The binder covered a mixed surface on a DUF4595 domain-containing protein from Flavobacteriaceae, where strands, loops and a hydrophobic stretch of helix present both nonpolar and charged side chains. Structures and changes in binding all came from computational prediction, and none was measured in the laboratory.

Target: MGTALVLLFSCSKDSGGEPTKKAYFPKTISLAYGSGETVLYQLSYNSKNQLVQMDIERNSLDETTQLISHFNYAETGLLTSVMSENGQGSSQYNFTFGYDSEGTITDIGLSADNSDYNLSATYSGPEDNRYLVEGDLANLPTEWSFDPDGQLIKIAIAENNYTLQFSEGDEGVFQYLKPQNALVIWHGLMFYLSPFDLFFFSQHDIALIQTGDAGYFFQNKIWDGNGNLVSFQVKPNVPLGPIINYVVEYETKNL

Starting binder, a 123-residue nanobody: QVQLVETGGGLVQPGGSLRLSCTASGFTPKNYDDNWVRQAPGKGLEWLSRIDNSGSDIKYADSVKGRFTISRDNAKNTLYLQMNSLQPDDTAVYFCARREYGVRDGYGELSSWGQGTQVTVSS

Here is the predicted structure of the unmutated complex.
Amino acid sequence: MGTALVLLFSCSKDSGGEPTKKAYFPKTISLAYGSGETVLYQLSYNSKNQLVQMDIERNSLDETTQLISHFNYAETGLLTSVMSENGQGSSQYNFTFGYDSEGTITDIGLSADNSDYNLSATYSGPEDNRYLVEGDLANLPTEWSFDPDGQLIKIAIAENNYTLQFSEGDEGVFQYLKPQNALVIWHGLMFYLSPFDLFFFSQHDIALIQTGDAGYFFQNKIWDGNGNLVSFQVKPNVPLGPIINYVVEYETKNL
Amino acid sequence: QVQLVETGGGLVQPGGSLRLSCTASGFTPKNYDDNWVRQAPGKGLEWLSRIDNSGSDIKYADSVKGRFTISRDNAKNTLYLQMNSLQPDDTAVYFCARREYGVRDGYGELSSWGQGTQVTVSS
Repeated sequence: MGTALVLLFSCSKDSGGEPTKKAYFPKTISLAYGSGETVLYQLSYNSKNQLVQMDIERNSLDETTQLISHFNYAETGLLTSVMSENGQGSSQYNFTFGYDSEGTITDIGLSADNSDYNLSATYSGPEDNRYLVEGDLANLPTEWSFDPDGQLIKIAIAENNYTLQFSEGDEGVFQYLKPQNALVIWHGLMFYLSPFDLFFFSQHDIALIQTGDAGYFFQNKIWDGNGNLVSFQVKPNVPLGPIINYVVEYETKNL
Repeated sequence: QVQLVETGGGLVQPGGSLRLSCTASGFTPKNYDDNWVRQAPGKGLEWLSRIDNSGSDIKYADSVKGRFTISRDNAKNTLYLQMNSLQPDDTAVYFCARREYGVRDGYGELSSWGQGTQVTVSS
């Protein structure tokens, strides 16, 4: 009682008596390559904390390009479509996701300029929690394995496997974004499978991505005072592989 | 992961020619282009040329247009750069690099690089 009264005097200046819960959503992600190439991601969220827009500016050695993607959701919260266009409006890429009554992805549509693709997604069941994506699109079929919480853990393409290994006790860049298998699959199909990009939409902090004898090490991590990963480097263990330095800026939201 | 290995560099006199090769191994998706990039002593990287996986979409930097020819042999997984009329300011380390991307008209970065091969043009 005396200790509670002392804390009550301290808490009499804190209306509500409970700290405000905060969430930190990536607002920008900057990539710097050893080559001097750069990429800037700008991300926007709605009032339900769903990703609604991603703008990408790539400054490659040979060209500068832009891509603007808009994300749409059903009332259930499931991702239903992603509509992308270049900054000049001359190319368009429209993905759609169909679901069964259990929220399992069953169909993926792609309209890419003048071509339409109907892709199938076959779910393994909760035991393996895996999607097989098939269709008449380059680099298919692909397999996407998730843990029970929706975290990507493995991608298989042809005979190659990319296995994600996570740091103990630390959360990823997208820890506050509600997991969606469709976001991860969209990103992989749209930009195709770079081990450097597999942290996108990851809830857990990645330590290593393994493929065969090669490894992609997530290192030189800097954390802010709120436990957010604000910079890191990805380095392959192969000779002369590219090294990418990442900087993340966060938007603070009250829950 | 693709591995890229350049060969064919060396010492050449001004006005001479060299043919560089870049052999790819490992997995690569079908949507990519291959590039030649060089770095002269004390300078930044200079992009020279690109060719898509079919061999039909080719581009050159103005500095090498008409002197350099990019080509590929997909049966050998090999990229070539034929360099003619070489001058001392062509002295550099020459790299091949691959850009992989998902949808053909989407974005990609030069994410796979070879070790480079030295070209020296001097009397």

Residues are numbered sequentially along each chain, not by an antibody scheme. At the start, the binder's CDR3 loop lay against target Y33, R58, T65 to L67, Y93 and M190. Its framework residues gathered around target L61, while CDR1 reached target A138, I157 and A158. This design served as the first lead.

## Round 1: R104->W

The R104->W variant was assessed first, and its predicted binding was stronger than that of the starting design. In CDR3, arginine had made no steady contact. Tryptophan packed against target I56, T65, Q66, L67, Y93, M190 and F191, and formed a backbone hydrogen bond with M190.

The pose shifted: binder V103 gained contacts with target L110, L137 and the L189 backbone, while binder D105 left target Y93 and binder Y107 left target T65. This largely nonpolar patch probably suited an aromatic ring better than a charge. The variant became the current lead.

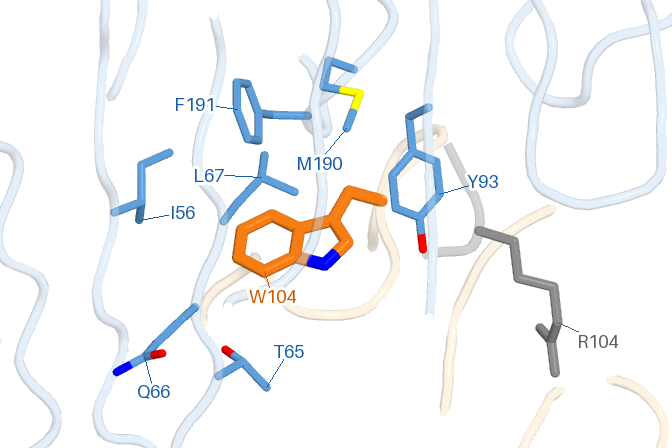
R104->W beside target I56, L67, Y93, M190 and F191 (blue), with the old side chain gray, the new one orange and the old binder overlaid on the new pose. Dashes in these pictures mark polar contacts in a single prediction; some don't hold up in repeat predictions, and the text doesn't count them.

## Round 2: W104->F

By the model's reckoning, the W104->F variant was about as good a binder as the current lead. Phenylalanine kept the backbone hydrogen bond and the packing with target L67, Y93, M190 and F191, but gave up I56, T65 and Q66. Binder V103 also lost packing with target L189. A single ring apparently covered the essential part of the patch. W104 was retained.

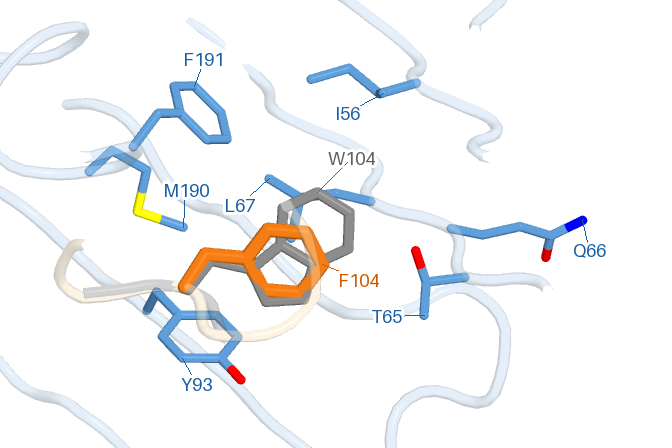
W104->F among target I56, T65, Q66, L67, Y93, M190 and F191.

## Round 3: R50->W

With R50->W, predicted binding was impaired. This CDR2 arginine had formed salt bridges with target D62 and E63, whereas tryptophan found no stable partner. Losing the positive charge beside an acidic loop likely outweighed a new contact between binder W113 and target P242. R50 was kept.

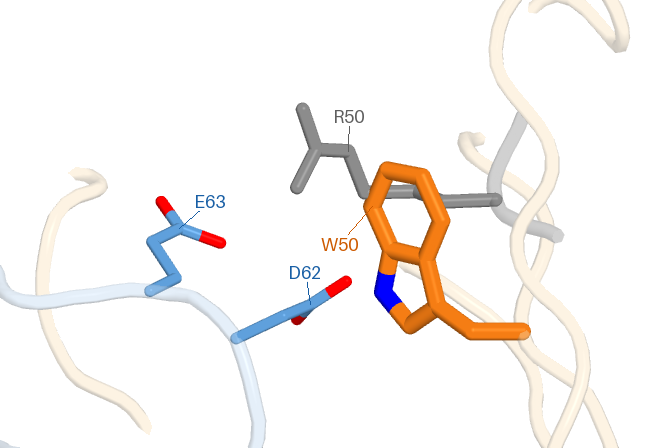
R50->W beside target D62 and E63.

## Round 4: G102->A

The binder with G102->A was predicted to underperform the current lead. This CDR3 glycine had only grazed target L189 to Y192, and alanine added packing against F191. The extra contact brought no benefit, suggesting that the loop needed glycine's small size or backbone freedom here. The mutation was dropped.

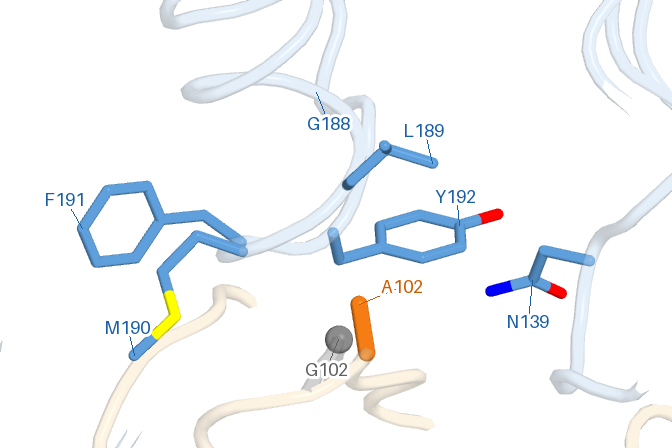
G102->A near target N139 and G188 to Y192.

## Round 5: G102->S

Set against the current lead, the G102->S variant showed inferior computed binding. Where glycine had made only light contact, serine hydrogen-bonded to the backbone of target L189 and rested against F191. However, binder V103 lost both its packing and its backbone hydrogen bond with target L189, apparently a poor exchange. Glycine stayed.

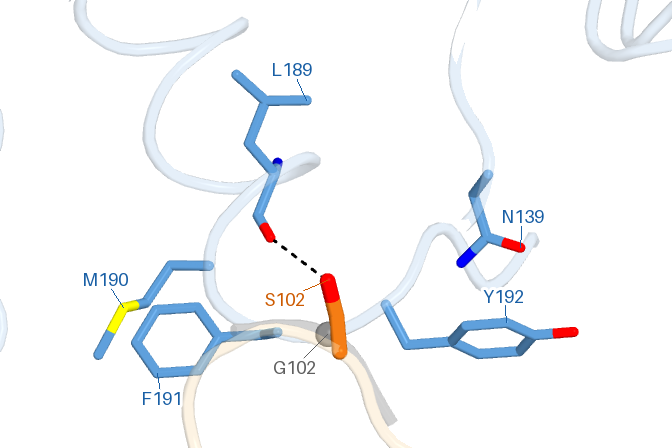
G102->S near target N139 and L189 to Y192.

## Round 6: G102->L

For the G102->L variant, predicted binding was far weaker than that of the current lead. The binder could not be placed with confidence, so no contacts could be compared. Taken with alanine and serine, the result suggested that there was little room for a side chain beside target L189 to Y192. Leucine was rejected.

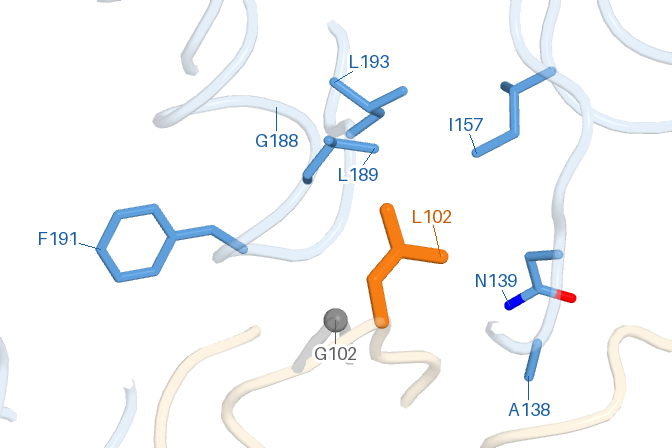
G102->L with target A138, N139, L189, F191 and L193.

## Round 7: E109->I

The model rated the E109->I variant a stronger binder than the current lead. In CDR3, glutamate had packed against target Y33 and hydrogen-bonded to S194. Isoleucine lost that bond but lay against both target Y33 and E37. Elsewhere, binder V37 gained packing with target L61, binder L110 with target E37, and binder R99 formed a salt bridge with target D62, although binder E100 lost its hydrogen bond to target Y192.

An uncharged side chain plausibly fitted better between an aromatic ring and an acidic residue. The mutation was carried forward.

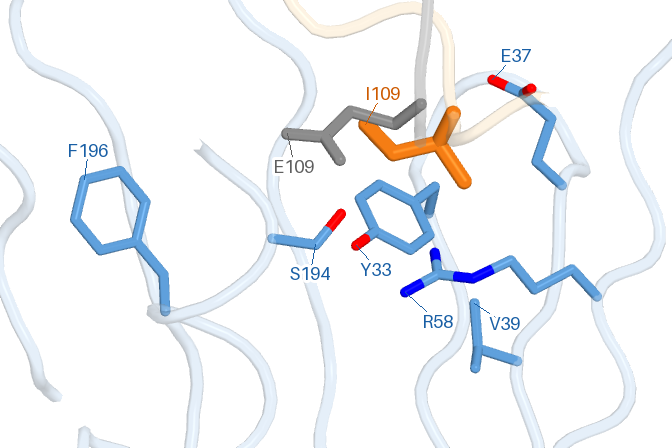
E109->I among target Y33, E37, V39, R58, S194 and F196.

## Round 8: N31->S

Under N31->S, modelled binding was preserved. Both versions of this CDR1 residue merely brushed target A138 and N139, consistent with a peripheral role. Binder G108 gained a backbone hydrogen bond to target S60, and binder I109 reached target V39, without evident benefit. The lead was unchanged.

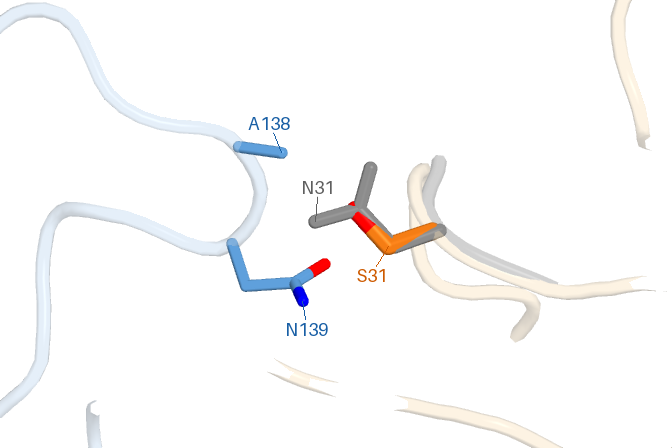
N31->S beside target A138 and N139.

## Round 9: L110->E

The binder carrying L110->E fell short of the current lead in predicted binding. This CDR3 leucine had packed against target E37 and L61, with a backbone hydrogen bond to E37. Glutamate lost these contacts and put a negative charge near target E37, probably causing repulsion. The salt bridge from binder R99 to target D62 also disappeared, as did the packing of binder V37 and Q115 against target L61 and L240, respectively. Leucine was kept.

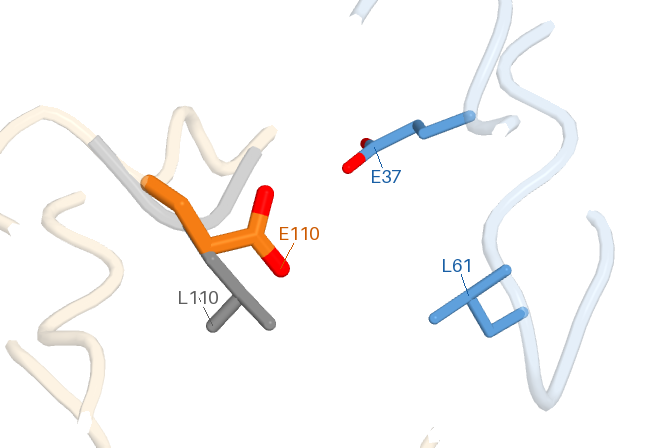
Binder L110->E beside target E37 and L61.

## Round 10: K30->I

Compared with the current lead, the K30->I variant was essentially indistinguishable in computed binding. In CDR1, lysine had contacted target A138 and made a backbone hydrogen bond to N139, while isoleucine scarcely reached N139. Binder L110 also lost its packing with target E37 and L61. These contacts seemed dispensable here, but the mutation was not adopted.

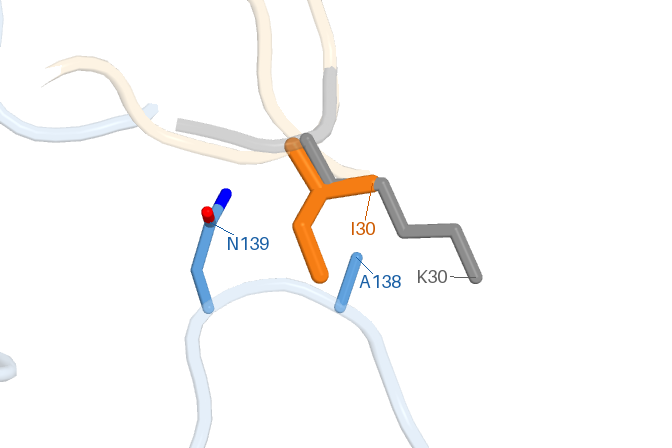
K30->I beside target A138 and N139.

## Round 11: D105->N

The D105->N variant came next, with predicted binding on par with that of the current lead. The CDR3 aspartate had lightly touched target Y93, and asparagine made no lasting contact, so the charge appeared unimportant. Binder K59 gained a hydrogen bond to the backbone of target D62, while binder L110 stopped packing against target E37 and L61. D105 remained.

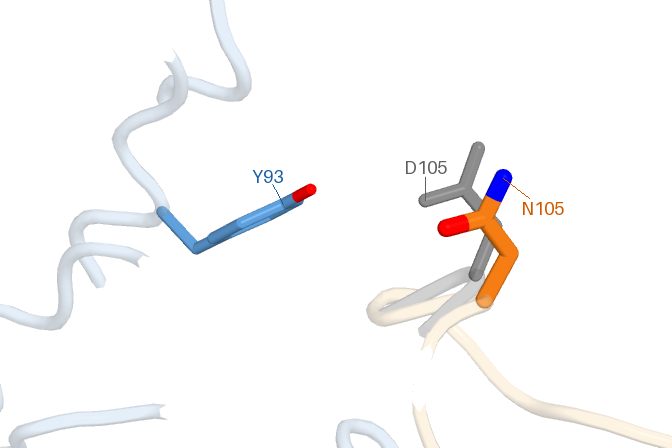
D105->N near target Y93.

## Round 12: I109->Y

According to the model, the I109->Y variant bound about as well as the current lead. Tyrosine kept contact with target Y33, traded E37 for F196 and I244, and hydrogen-bonded to target D197. Binder R99 lost its salt bridge with target D62. Gains and losses may have balanced, with either uncharged residue suiting the site. I109 was retained.

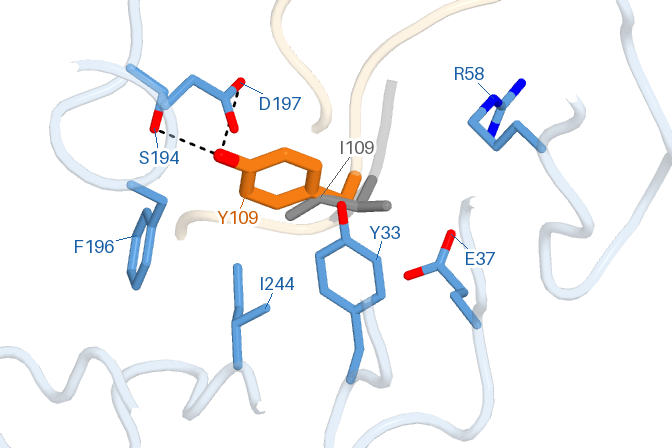
I109->Y among target Y33, E37, F196, D197 and I244.

## Round 13: Y107->G

With Y107->G, predicted binding was greatly improved. In the current lead, this CDR3 tyrosine had only skimmed target R58, and glycine did the same, so the contacts did not explain the gain. Removing a bulky ring that made little contact may have let the loop settle with less strain. This variant became the current lead.

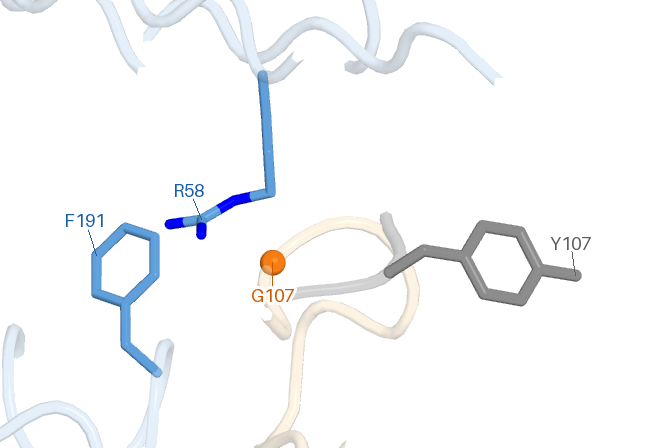
Y107->G near target R58 and F191, with the old binder overlaid on the new pose.

## Round 14: Y101->H

The binder with Y101->H roughly matched the current lead in predicted binding. In CDR3, tyrosine had made glancing contact with target N139 and Y192, and histidine added only a similar touch on F191. Binder W113 gained packing with target L61. Neither ring at position 101 appeared to contribute much, and tyrosine stayed.

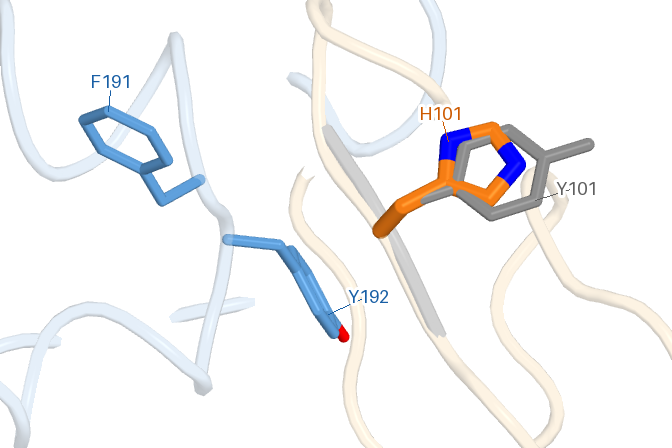
Y101->H beside target F191 and Y192.

## Round 15: G107->E

Against the current lead, the G107->E variant was far inferior in computed binding. Glycine had hardly touched target R58, whereas glutamate formed a salt bridge with it and packed against both R58 and F191. It also came close to the negative charge of target D197. Repulsion may have contributed, but since neutral tyrosine had also ranked well below glycine, bulk or lost flexibility probably mattered too. G107 was kept.

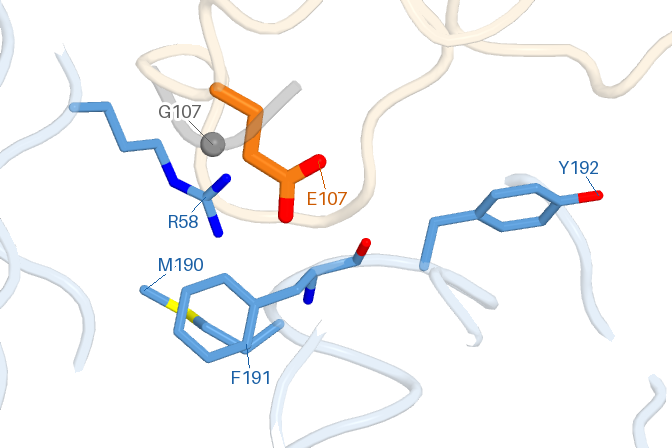
G107->E among target R58, M190, F191 and Y192.

## Round 16: G106->Y

For the G106->Y variant, expected binding was comparable to that of the current lead. This CDR3 position switched its backbone hydrogen bond from target T65 to R58, while the tyrosine lay against target T65 and hydrogen-bonded to N86. Binder G107 and G108 gained backbone hydrogen bonds to target E63 and S60, respectively, and binder W113 met target L61. Binder R50 lost its salt bridge with target E63, perhaps offsetting these additions. The mutation was not carried forward.

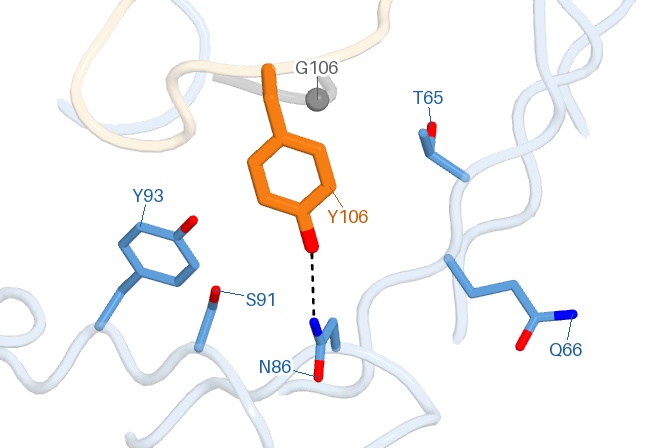
G106->Y near target T65, Q66, N86, S91 and Y93.

## Final design and target preferences

The best design combined R104->W, E109->I and Y107->G. Its predicted binding was far stronger than that of the start, and its interface was modelled with confidence.

Final binder: QVQLVETGGGLVQPGGSLRLSCTASGFTPKNYDDNWVRQAPGKGLEWLSRIDNSGSDIKYADSVKGRFTISRDNAKNTLYLQMNSLQPDDTAVYFCARREYGVWDGGGILSSWGQGTQVTVSS

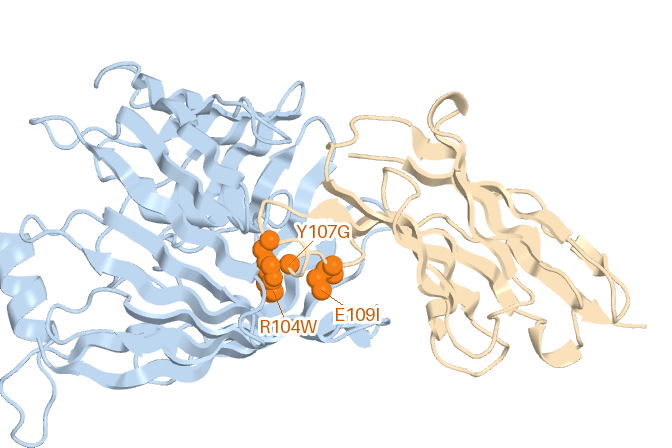
The final complex, with the target pale blue, the binder pale orange and side chains that differ from the start shown as orange spheres.

The predictions favored a nonpolar CDR3 anchor: an aromatic residue at binder position 104, either tryptophan or phenylalanine, against target L67, Y93, M190 and F191. Beside it, binder V103 packed among hydrophobic residues and bonded to the backbone of target L189 and M190. Glycine was preferred to every alternative tried at binder positions 102 and 107. Isoleucine or tyrosine suited binder position 109 against target Y33, leucine suited position 110, and arginine at position 50 complemented target D62 and E63.

The predictions disfavored glutamate at binder positions 107, 109 and 110, all near acidic target residues, as well as added bulk at 102 or 107 and tryptophan in place of R50. Binder positions 30, 31, 101, 105 and 106 tolerated the one mutation tried at each. Additional contacts alone, even a hydrogen bond or salt bridge, were no assurance of stronger predicted binding.